Designing an antibody Fv against heat shock protein HspQ

Our target is the bacterial heat shock protein HspQ: MIDQIAPPDIVETKFSIGDVVRHRIFDFRGVVFDIDPVFANSEEWYQSIPEPVRPAKDQPFYHLFAENAESSYIAYVSQQNLLPDHQQGPINHPGIDAVFEGWDGDQYQLKRLMRQ

Our starting binder is an antibody Fv: VH: QVQLVESGGGVVRPGRSLRLSCAASGFTVSSYAMNWVRQAPGKGLEWVAYISSSGNRKYYRDSVKGRFTISRDDSKNTLYLQMNSLRTEDTAVYYCARPHIVFFFRRGLVPGEEVWGLGTTVTVSS VL: DIVMTQSPLSLSVTPGEPASISCRSSQSPYDGDGLYILDWYLQKPGHSPQLLIYLFTKRASGVPDRFSGSGSGTEYTLKISRVEAEDVGVYYCMQISEDSRTFGQGTKLEIK

Predicted complex (target, then binder):
Amino acid sequence: MIDQIAPPDIVETKFSIGDVVRHRIFDFRGVVFDIDPVFANSEEWYQSIPEPVRPAKDQPFYHLFAENAESSYIAYVSQQNLLPDHQQGPINHPGIDAVFEGWDGDQYQLKRLMRQ
Amino acid sequence: QVQLVESGGGVVRPGRSLRLSCAASGFTVSSYAMNWVRQAPGKGLEWVAYISSSGNRKYYRDSVKGRFTISRDDSKNTLYLQMNSLRTEDTAVYYCARPHIVFFFRRGLVPGEEVWGLGTTVTVSS
Amino acid sequence: DIVMTQSPLSLSVTPGEPASISCRSSQSPYDGDGLYILDWYLQKPGHSPQLLIYLFTKRASGVPDRFSGSGSGTEYTLKISRVEAEDVGVYYCMQISEDSRTFGQGTKLEIK
Repeated sequence: MIDQIAPPDIVETKFSIGDVVRHRIFDFRGVVFDIDPVFANSEEWYQSIPEPVRPAKDQPFYHLFAENAESSYIAYVSQQNLLPDHQQGPINHPGIDAVFEGWDGDQYQLKRLMRQ
Repeated sequence: QVQLVESGGGVVRPGRSLRLSCAASGFTVSSYAMNWVRQAPGKGLEWVAYISSSGNRKYYRDSVKGRFTISRDDSKNTLYLQMNSLRTEDTAVYYCARPHIVFFFRRGLVPGEEVWGLGTTVTVSS
Repeated sequence: DIVMTQSPLSLSVTPGEPASISCRSSQSPYDGDGLYILDWYLQKPGHSPQLLIYLFTKRASGVPDRFSGSGSGTEYTLKISRVEAEDVGVYYCMQISEDSRTFGQGTKLEIK
């Protein structure tokens, strides 16, 4: 049997683009702007995580416009280490305006062009 | 220059209350997670309380739950520990601390700086 | 709650010799739904604590490379390859979970 369209690996993700999340241990937040269905960063990055807490590769990993007390940056975090954080309000990150129209009280809304 | 200065310690009888203050300079206290840590005379370090940067998550060691409250006043850039129903076991030097930050860059993890105060002494005795 | 047990509680070392301090946790980091990380601290006499090792193995800024952290499962070790006079103090491991932080009992390091 041949697929009419070669579907990507379908992985049910806990979070969607526009969701605001926080790390379960470290005190930082971010908004999801891209999703890898499974680990897709370098092996060097992966090996830099200490073995006792190295996340499983066969889960979603999220690209975040992240902020903490000292900086706004782009973060890469496994699903097992993220929790919802929409109730704490919006994120202050300069990358947001390029991708999102605005904060609706729960989620960032993609610009109309980005939805397509 | 980043600094934390504790105050409000003293000698009190069991069952009384004290409020410790931790004044921050060189950074905004409400932007960071903060801890209280204590050290009884001749003993080791003991974590007491935590507040997240948002102020919405507060955690306590079991022995102080229901008696101690961590809070902050953003207008004064000051962290507080309200200590009620004090016991002799609460006798210690109390430190406030700003825990280190870890950045989760796509190219690797990078630590931030942590900061400790010098401590304020609380003595609970009859 | 996660219990952290250090050994030895006291250590006397000749300058230039190695030292090793163990920290045993009551559970592994990903045991059940729990997650913790582990840091190492030094409290020099008369001073506030200072971070040495964060996230199990990573040296904090300005910490000499004679300090190293290692371990897995429930057993973790801080090693000092060559002890110097400035290393005197009390060493603590600390676990950090979402809702708790727990120090080990401390290991006092002295110079012979």

Let's begin with the site. Heavy CDR-H3 lies across target Phe26, Phe28 and the strand from Tyr73 to Tyr76, while the other heavy loops meet target Asp27 and Glu70. The light chain covers target Arg22, Arg24 and Ile25, and a nonpolar patch of Pro50, Pro52 and Val53.

I'll call binder residues heavy or light, numbered sequentially along each chain. Each round starts from the best design so far, the parent. Every structure and binding effect here is computed, and none is measured.

Round 1. We change heavy arginine 106 to tryptophan, light tyrosine 30 to phenylalanine and light leucine 55 to phenylalanine. The predicted binding verdict: steady. Heavy Trp106 trades a hydrogen bond to target His63 for packing, and light Phe30, lacking the hydroxyl, loses hydrogen bonds to target Val53 and Gln80. Light Phe55 reaches beyond target Pro50 to Phe26 and Val53. New packing may offset the lost bonds. The parent stays.

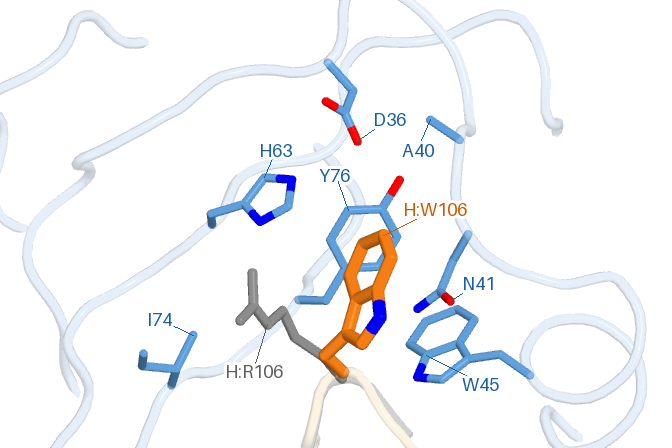
Heavy arginine 106 to tryptophan, with the old side chain gray, the new one orange, and target residues including Asn41, His63 and Tyr76 blue. Each close-up shows one of several predicted models, with close polar atoms joined by dashes; the description keeps to bonds found in a majority of the models.

Round 2. If we change light leucine 55 to lysine, binding is predicted to fall sharply. The leucine rests against target Pro50, and the variant has no reliable pose. Since phenylalanine fitted here in round 1, the likely problem is a charge against a nonpolar surface.

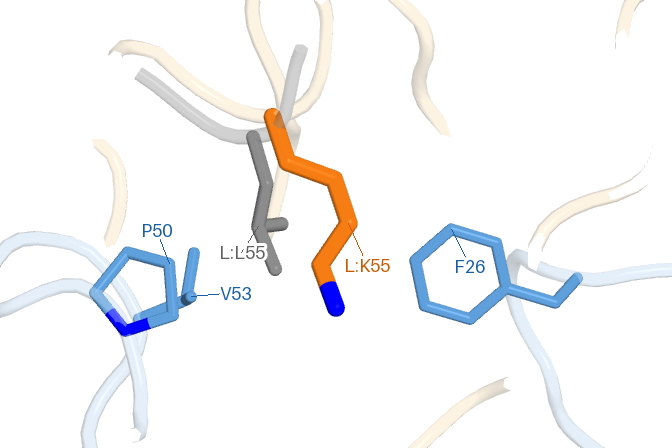
Light leucine 55 to lysine, with target Phe26, Pro50 and Val53.

Round 3. We change heavy tyrosine 32 to lysine, light aspartate 33 to tyrosine and light isoleucine 37 to asparagine. Against the parent, this variant loses heavily on predicted affinity. In the parent, heavy Tyr32 hydrogen-bonds to target Glu70, light Asp33 has a backbone hydrogen bond with target Arg24, and light Ile37 covers target Ile25 and Phe26. Losing that nonpolar cover could hurt, but the variant's placement is uncertain and no substitution is isolated.

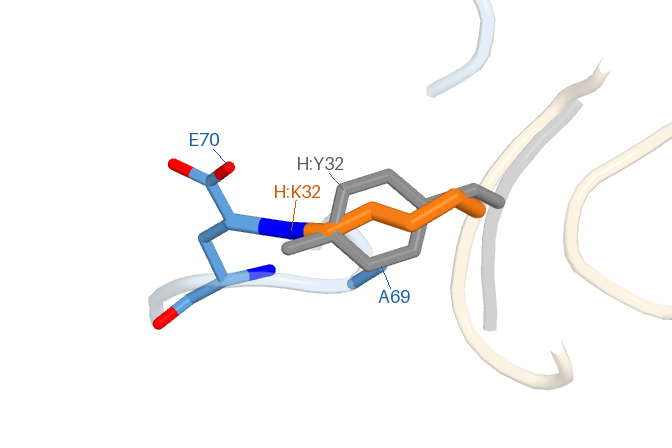
Heavy tyrosine 32 to lysine, with target Ala69 and Glu70.

Round 4. Per the model, changing heavy asparagine 56 to tyrosine, light phenylalanine 56 to tryptophan and light glutamate 98 to tryptophan probably impairs recognition severely. The original residues respectively hydrogen-bond to target Gln88, cover the proline patch and form a salt bridge with target Arg22. No dependable structure emerges, so crowding and lost charge pairing remain guesses.

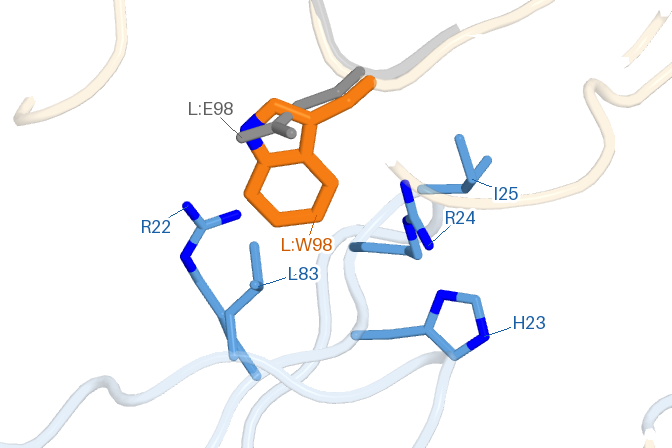
Light glutamate 98 to tryptophan, overlaid on the parent's pose, with target Arg22, Arg24 and Ile25.

Round 5. The computed verdict on heavy alanine 33 to serine: binding holds steady. Both residues sit against target Asp27, and the added hydroxyl finds no new bond to the target. We keep alanine.

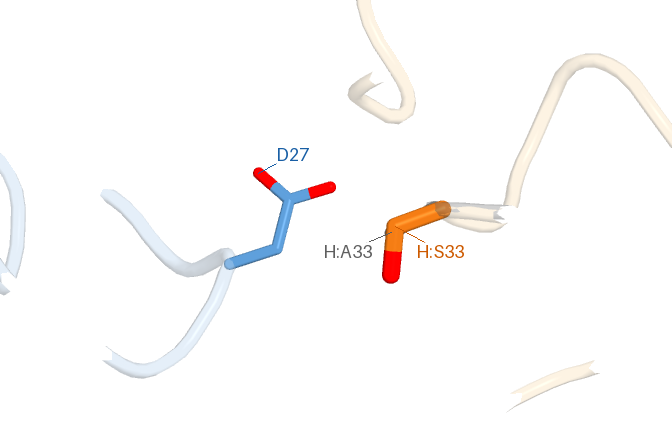
Heavy alanine 33 to serine, with target Asp27.

Round 6. If we change light glutamate 98 to aspartate, binding is expected to stay flat. The salt bridge moves from target Arg22 to Arg24, so the shorter acid apparently exchanges one partner for a comparable one. We keep glutamate.

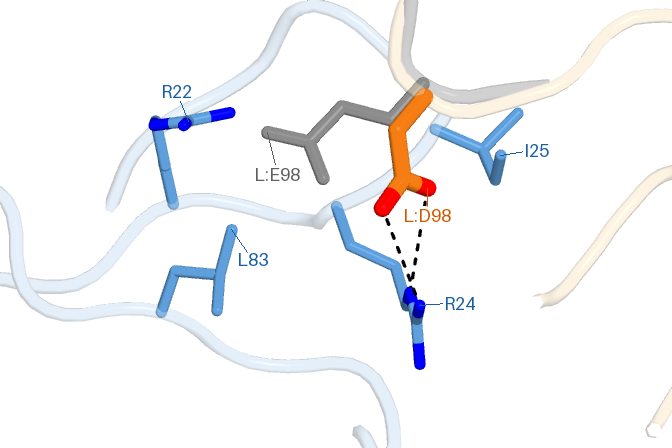
Light glutamate 98 to aspartate, with target Arg22 and Arg24.

Round 7. We change heavy tyrosine 50 to alanine, heavy arginine 57 to asparagine and heavy phenylalanine 103 to tyrosine. This variant loses to the parent on modelled affinity. Target Asp27 loses its salt bridge with heavy Arg57 and a glancing contact with heavy Tyr50. Heavy Tyr103 gains a hydrogen bond to target Glu70, but the gains seemingly fail to compensate. We cannot single out one substitution.

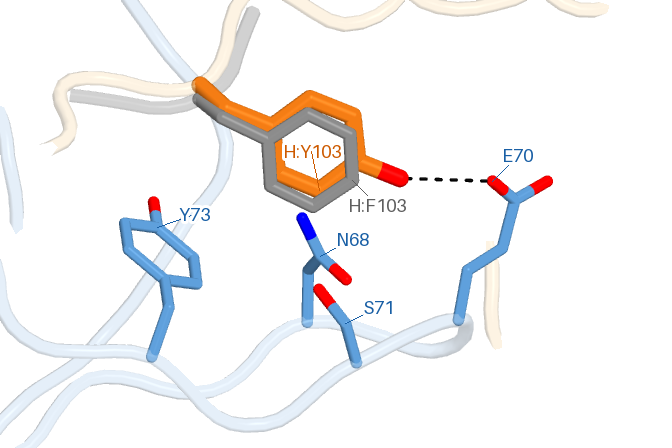
Heavy phenylalanine 103 to tyrosine, with target Asn68, Glu70 and Tyr73.

Round 8. In the model, changing heavy tyrosine 32 to tryptophan, heavy serine 53 to asparagine and light phenylalanine 56 to arginine probably weakens recognition greatly. The parent's two heavy residues hydrogen-bond to target Glu70 and Asp27, respectively, and light Phe56 covers the proline patch. Charge on that patch recalls round 2, though with three changes and no trustworthy pose, that is only a suspicion.

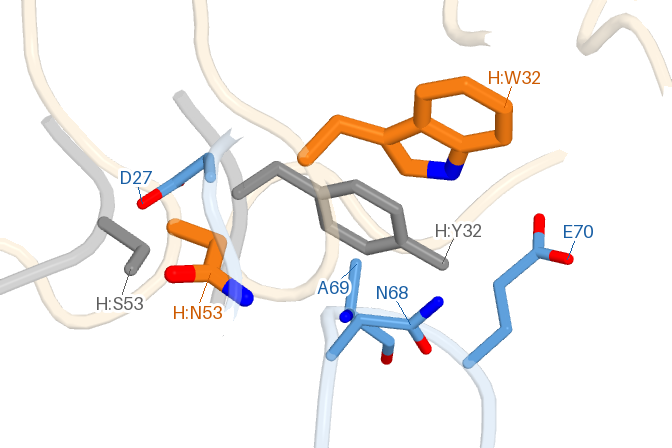
Heavy tyrosine 32 to tryptophan and heavy serine 53 to asparagine, with target Asp27, Ala69 and Glu70.

Round 9. For light threonine 57 to isoleucine, the predicted verdict is unchanged binding. Isoleucine settles against target Pro50, which threonine only grazes, but light Leu55 loses its own contact there. One contact seems to replace another, and the parent stays.

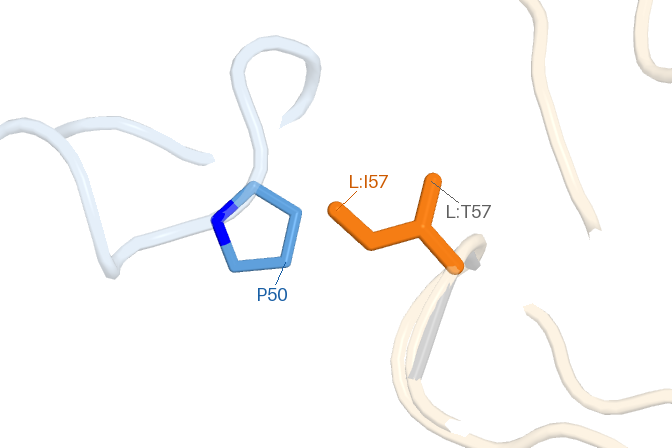
Light threonine 57 to isoleucine, with target Pro50.

Round 10. If we change light phenylalanine 56 to isoleucine, light threonine 57 to serine and light glutamate 98 to glutamine, predicted binding drops steeply. Light Ile56 keeps target Pro52 and Val53 but loses Pro50, which light Ser57, like threonine, only brushes. Light Gln98 exchanges the salt bridge with target Arg22 for a hydrogen bond to Arg24. Reduced coverage, lost charge or both could be responsible.

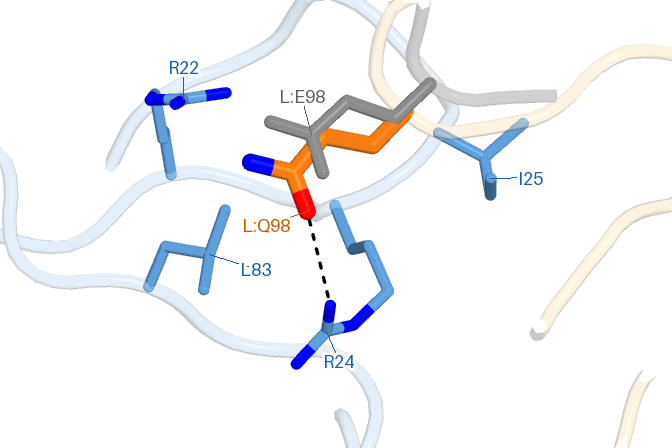
Light glutamate 98 to glutamine, with target Arg22 and Arg24.

Round 11. Against the parent, the light isoleucine 96 to threonine variant wins on predicted affinity. Threonine is smaller and more polar, but both residues just skim target Ile25, so the contacts don't explain the gain. This becomes our parent.

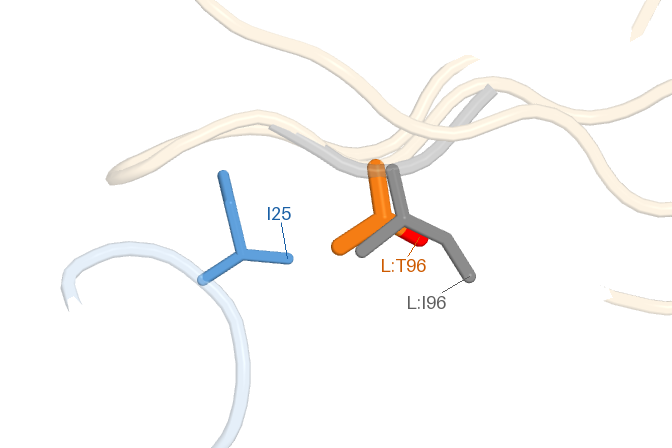
Light isoleucine 96 to threonine, with target Ile25.

Round 12. Per the model, changing heavy valine 102 to phenylalanine, light glycine 34 to tyrosine and light threonine 57 to leucine probably impairs recognition. Heavy Phe102 simply retains target Phe26, and light Tyr34 finds no lasting partner. Light Leu57 gains target Pro50 while light Phe56 loses it, and light Leu35 loses target Arg24. The added bulk may be displacing neighbours.

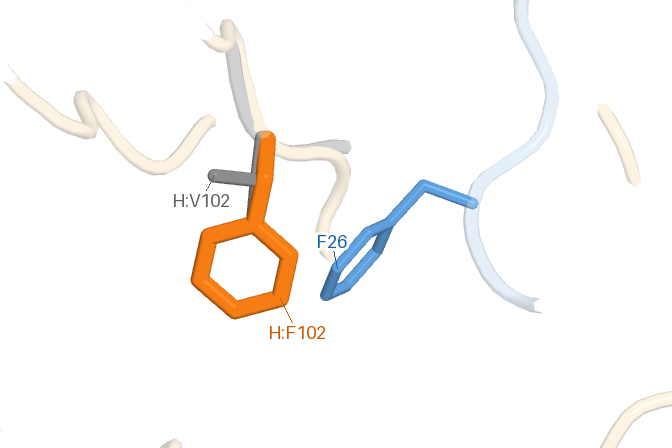
Heavy valine 102 to phenylalanine, with target Phe26.

Round 13. The modelled binding verdict on heavy phenylalanine 105 to threonine: steady. Packing against target Tyr73 goes, but the backbone hydrogen bond to target Trp45 survives, and heavy Arg106 gains one with target Ile74. The ring appears dispensable. The parent stays.

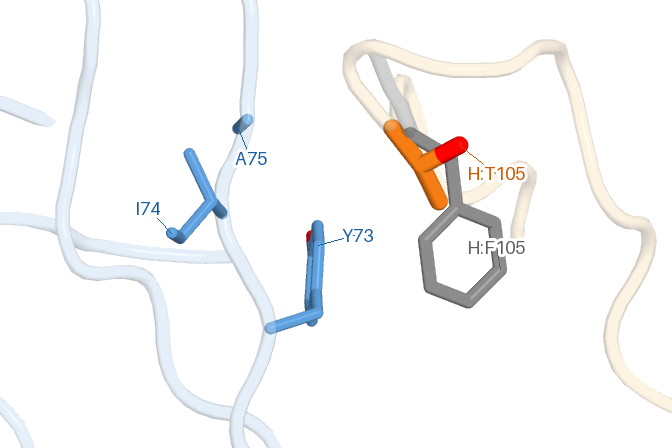
Heavy phenylalanine 105 to threonine, with target Tyr73, Ile74 and Ala75.

Round 14. If we change heavy serine 52 to asparagine, heavy isoleucine 101 to glutamine and heavy phenylalanine 105 to threonine, predicted binding goes up. Where heavy Ile101 leans on target Glu70, glutamine lies against target Phe26 and hydrogen-bonds to the backbone of Asp27. Heavy Asn52 remains marginal, heavy Thr105 keeps target Trp45 and Tyr73, and heavy Arg57 loses its salt bridge to target Asp27. The glutamine's amide is a plausible contributor, since the threonine alone was neutral, but its effect is not isolated. All three carry forward.

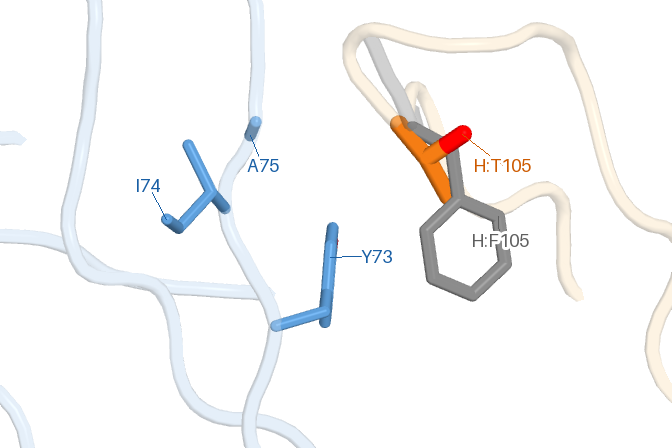
Heavy phenylalanine 105 to threonine, with target Tyr73, Ile74 and Ala75.

Round 15. Against the parent, the heavy valine 29 to leucine variant ties on computed affinity. Neither residue holds a contact with the target, and heavy Thr105 slips off target Tyr73 without evident cost. We keep valine.

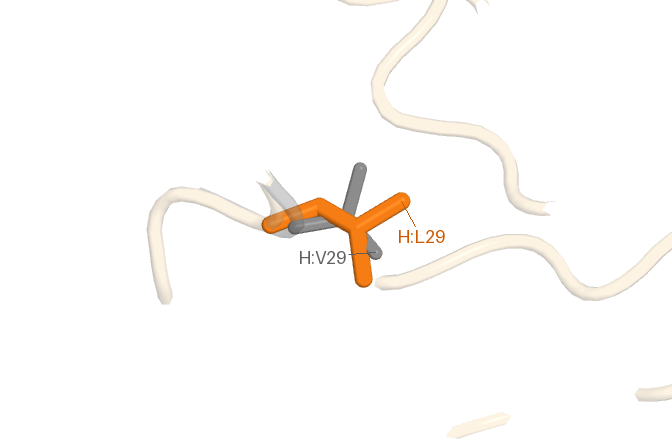
Heavy valine 29 to leucine, with no target residue near enough to draw.

The best design is therefore the one from round 14, carrying light Thr96 and heavy Asn52, Gln101 and Thr105. It is predicted to bind far better than the start, with a confidently modelled interface.

Here is its sequence: VH: QVQLVESGGGVVRPGRSLRLSCAASGFTVSSYAMNWVRQAPGKGLEWVAYINSSGNRKYYRDSVKGRFTISRDDSKNTLYLQMNSLRTEDTAVYYCARPHQVFFTRRGLVPGEEVWGLGTTVTVSS VL: DIVMTQSPLSLSVTPGEPASISCRSSQSPYDGDGLYILDWYLQKPGHSPQLLIYLFTKRASGVPDRFSGSGSGTEYTLKISRVEAEDVGVYYCMQTSEDSRTFGQGTKLEIK

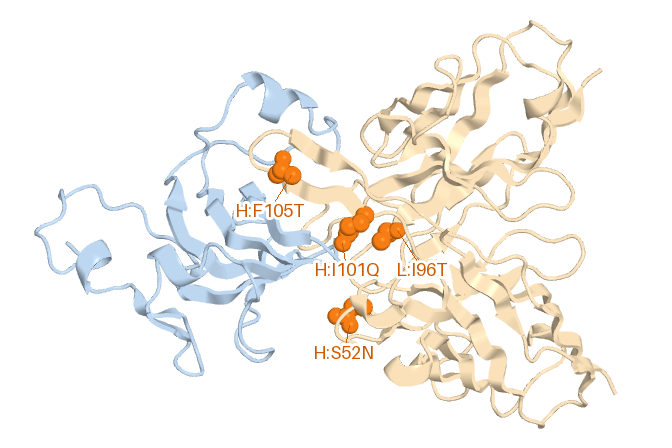
The final complex, with the target pale blue, the binder pale orange and the substituted side chains as orange spheres.

So what does HspQ want? The predictions favor a heavy CDR-H3 with nonpolar Val102, Phe103 and Phe104 against the target's aromatic residues, and backbone hydrogen bonds to target Ile74 and Tyr76. Heavy position 105 needs no ring. They also favor threonine at light 96 and, as a set, heavy Asn52, Gln101 and Thr105.

On the light chain, they favor nonpolar side chains at 55 and 56 over the proline patch, and an acid at 98 near the target's arginines. Heavy Tyr32, heavy Ser53, heavy Arg57 and light Ile37 look worth keeping, although much of this evidence comes from combined substitutions. Avoid positive charge at light 55 and probably 56, and be wary of bulk that merely takes over a neighbour's contact.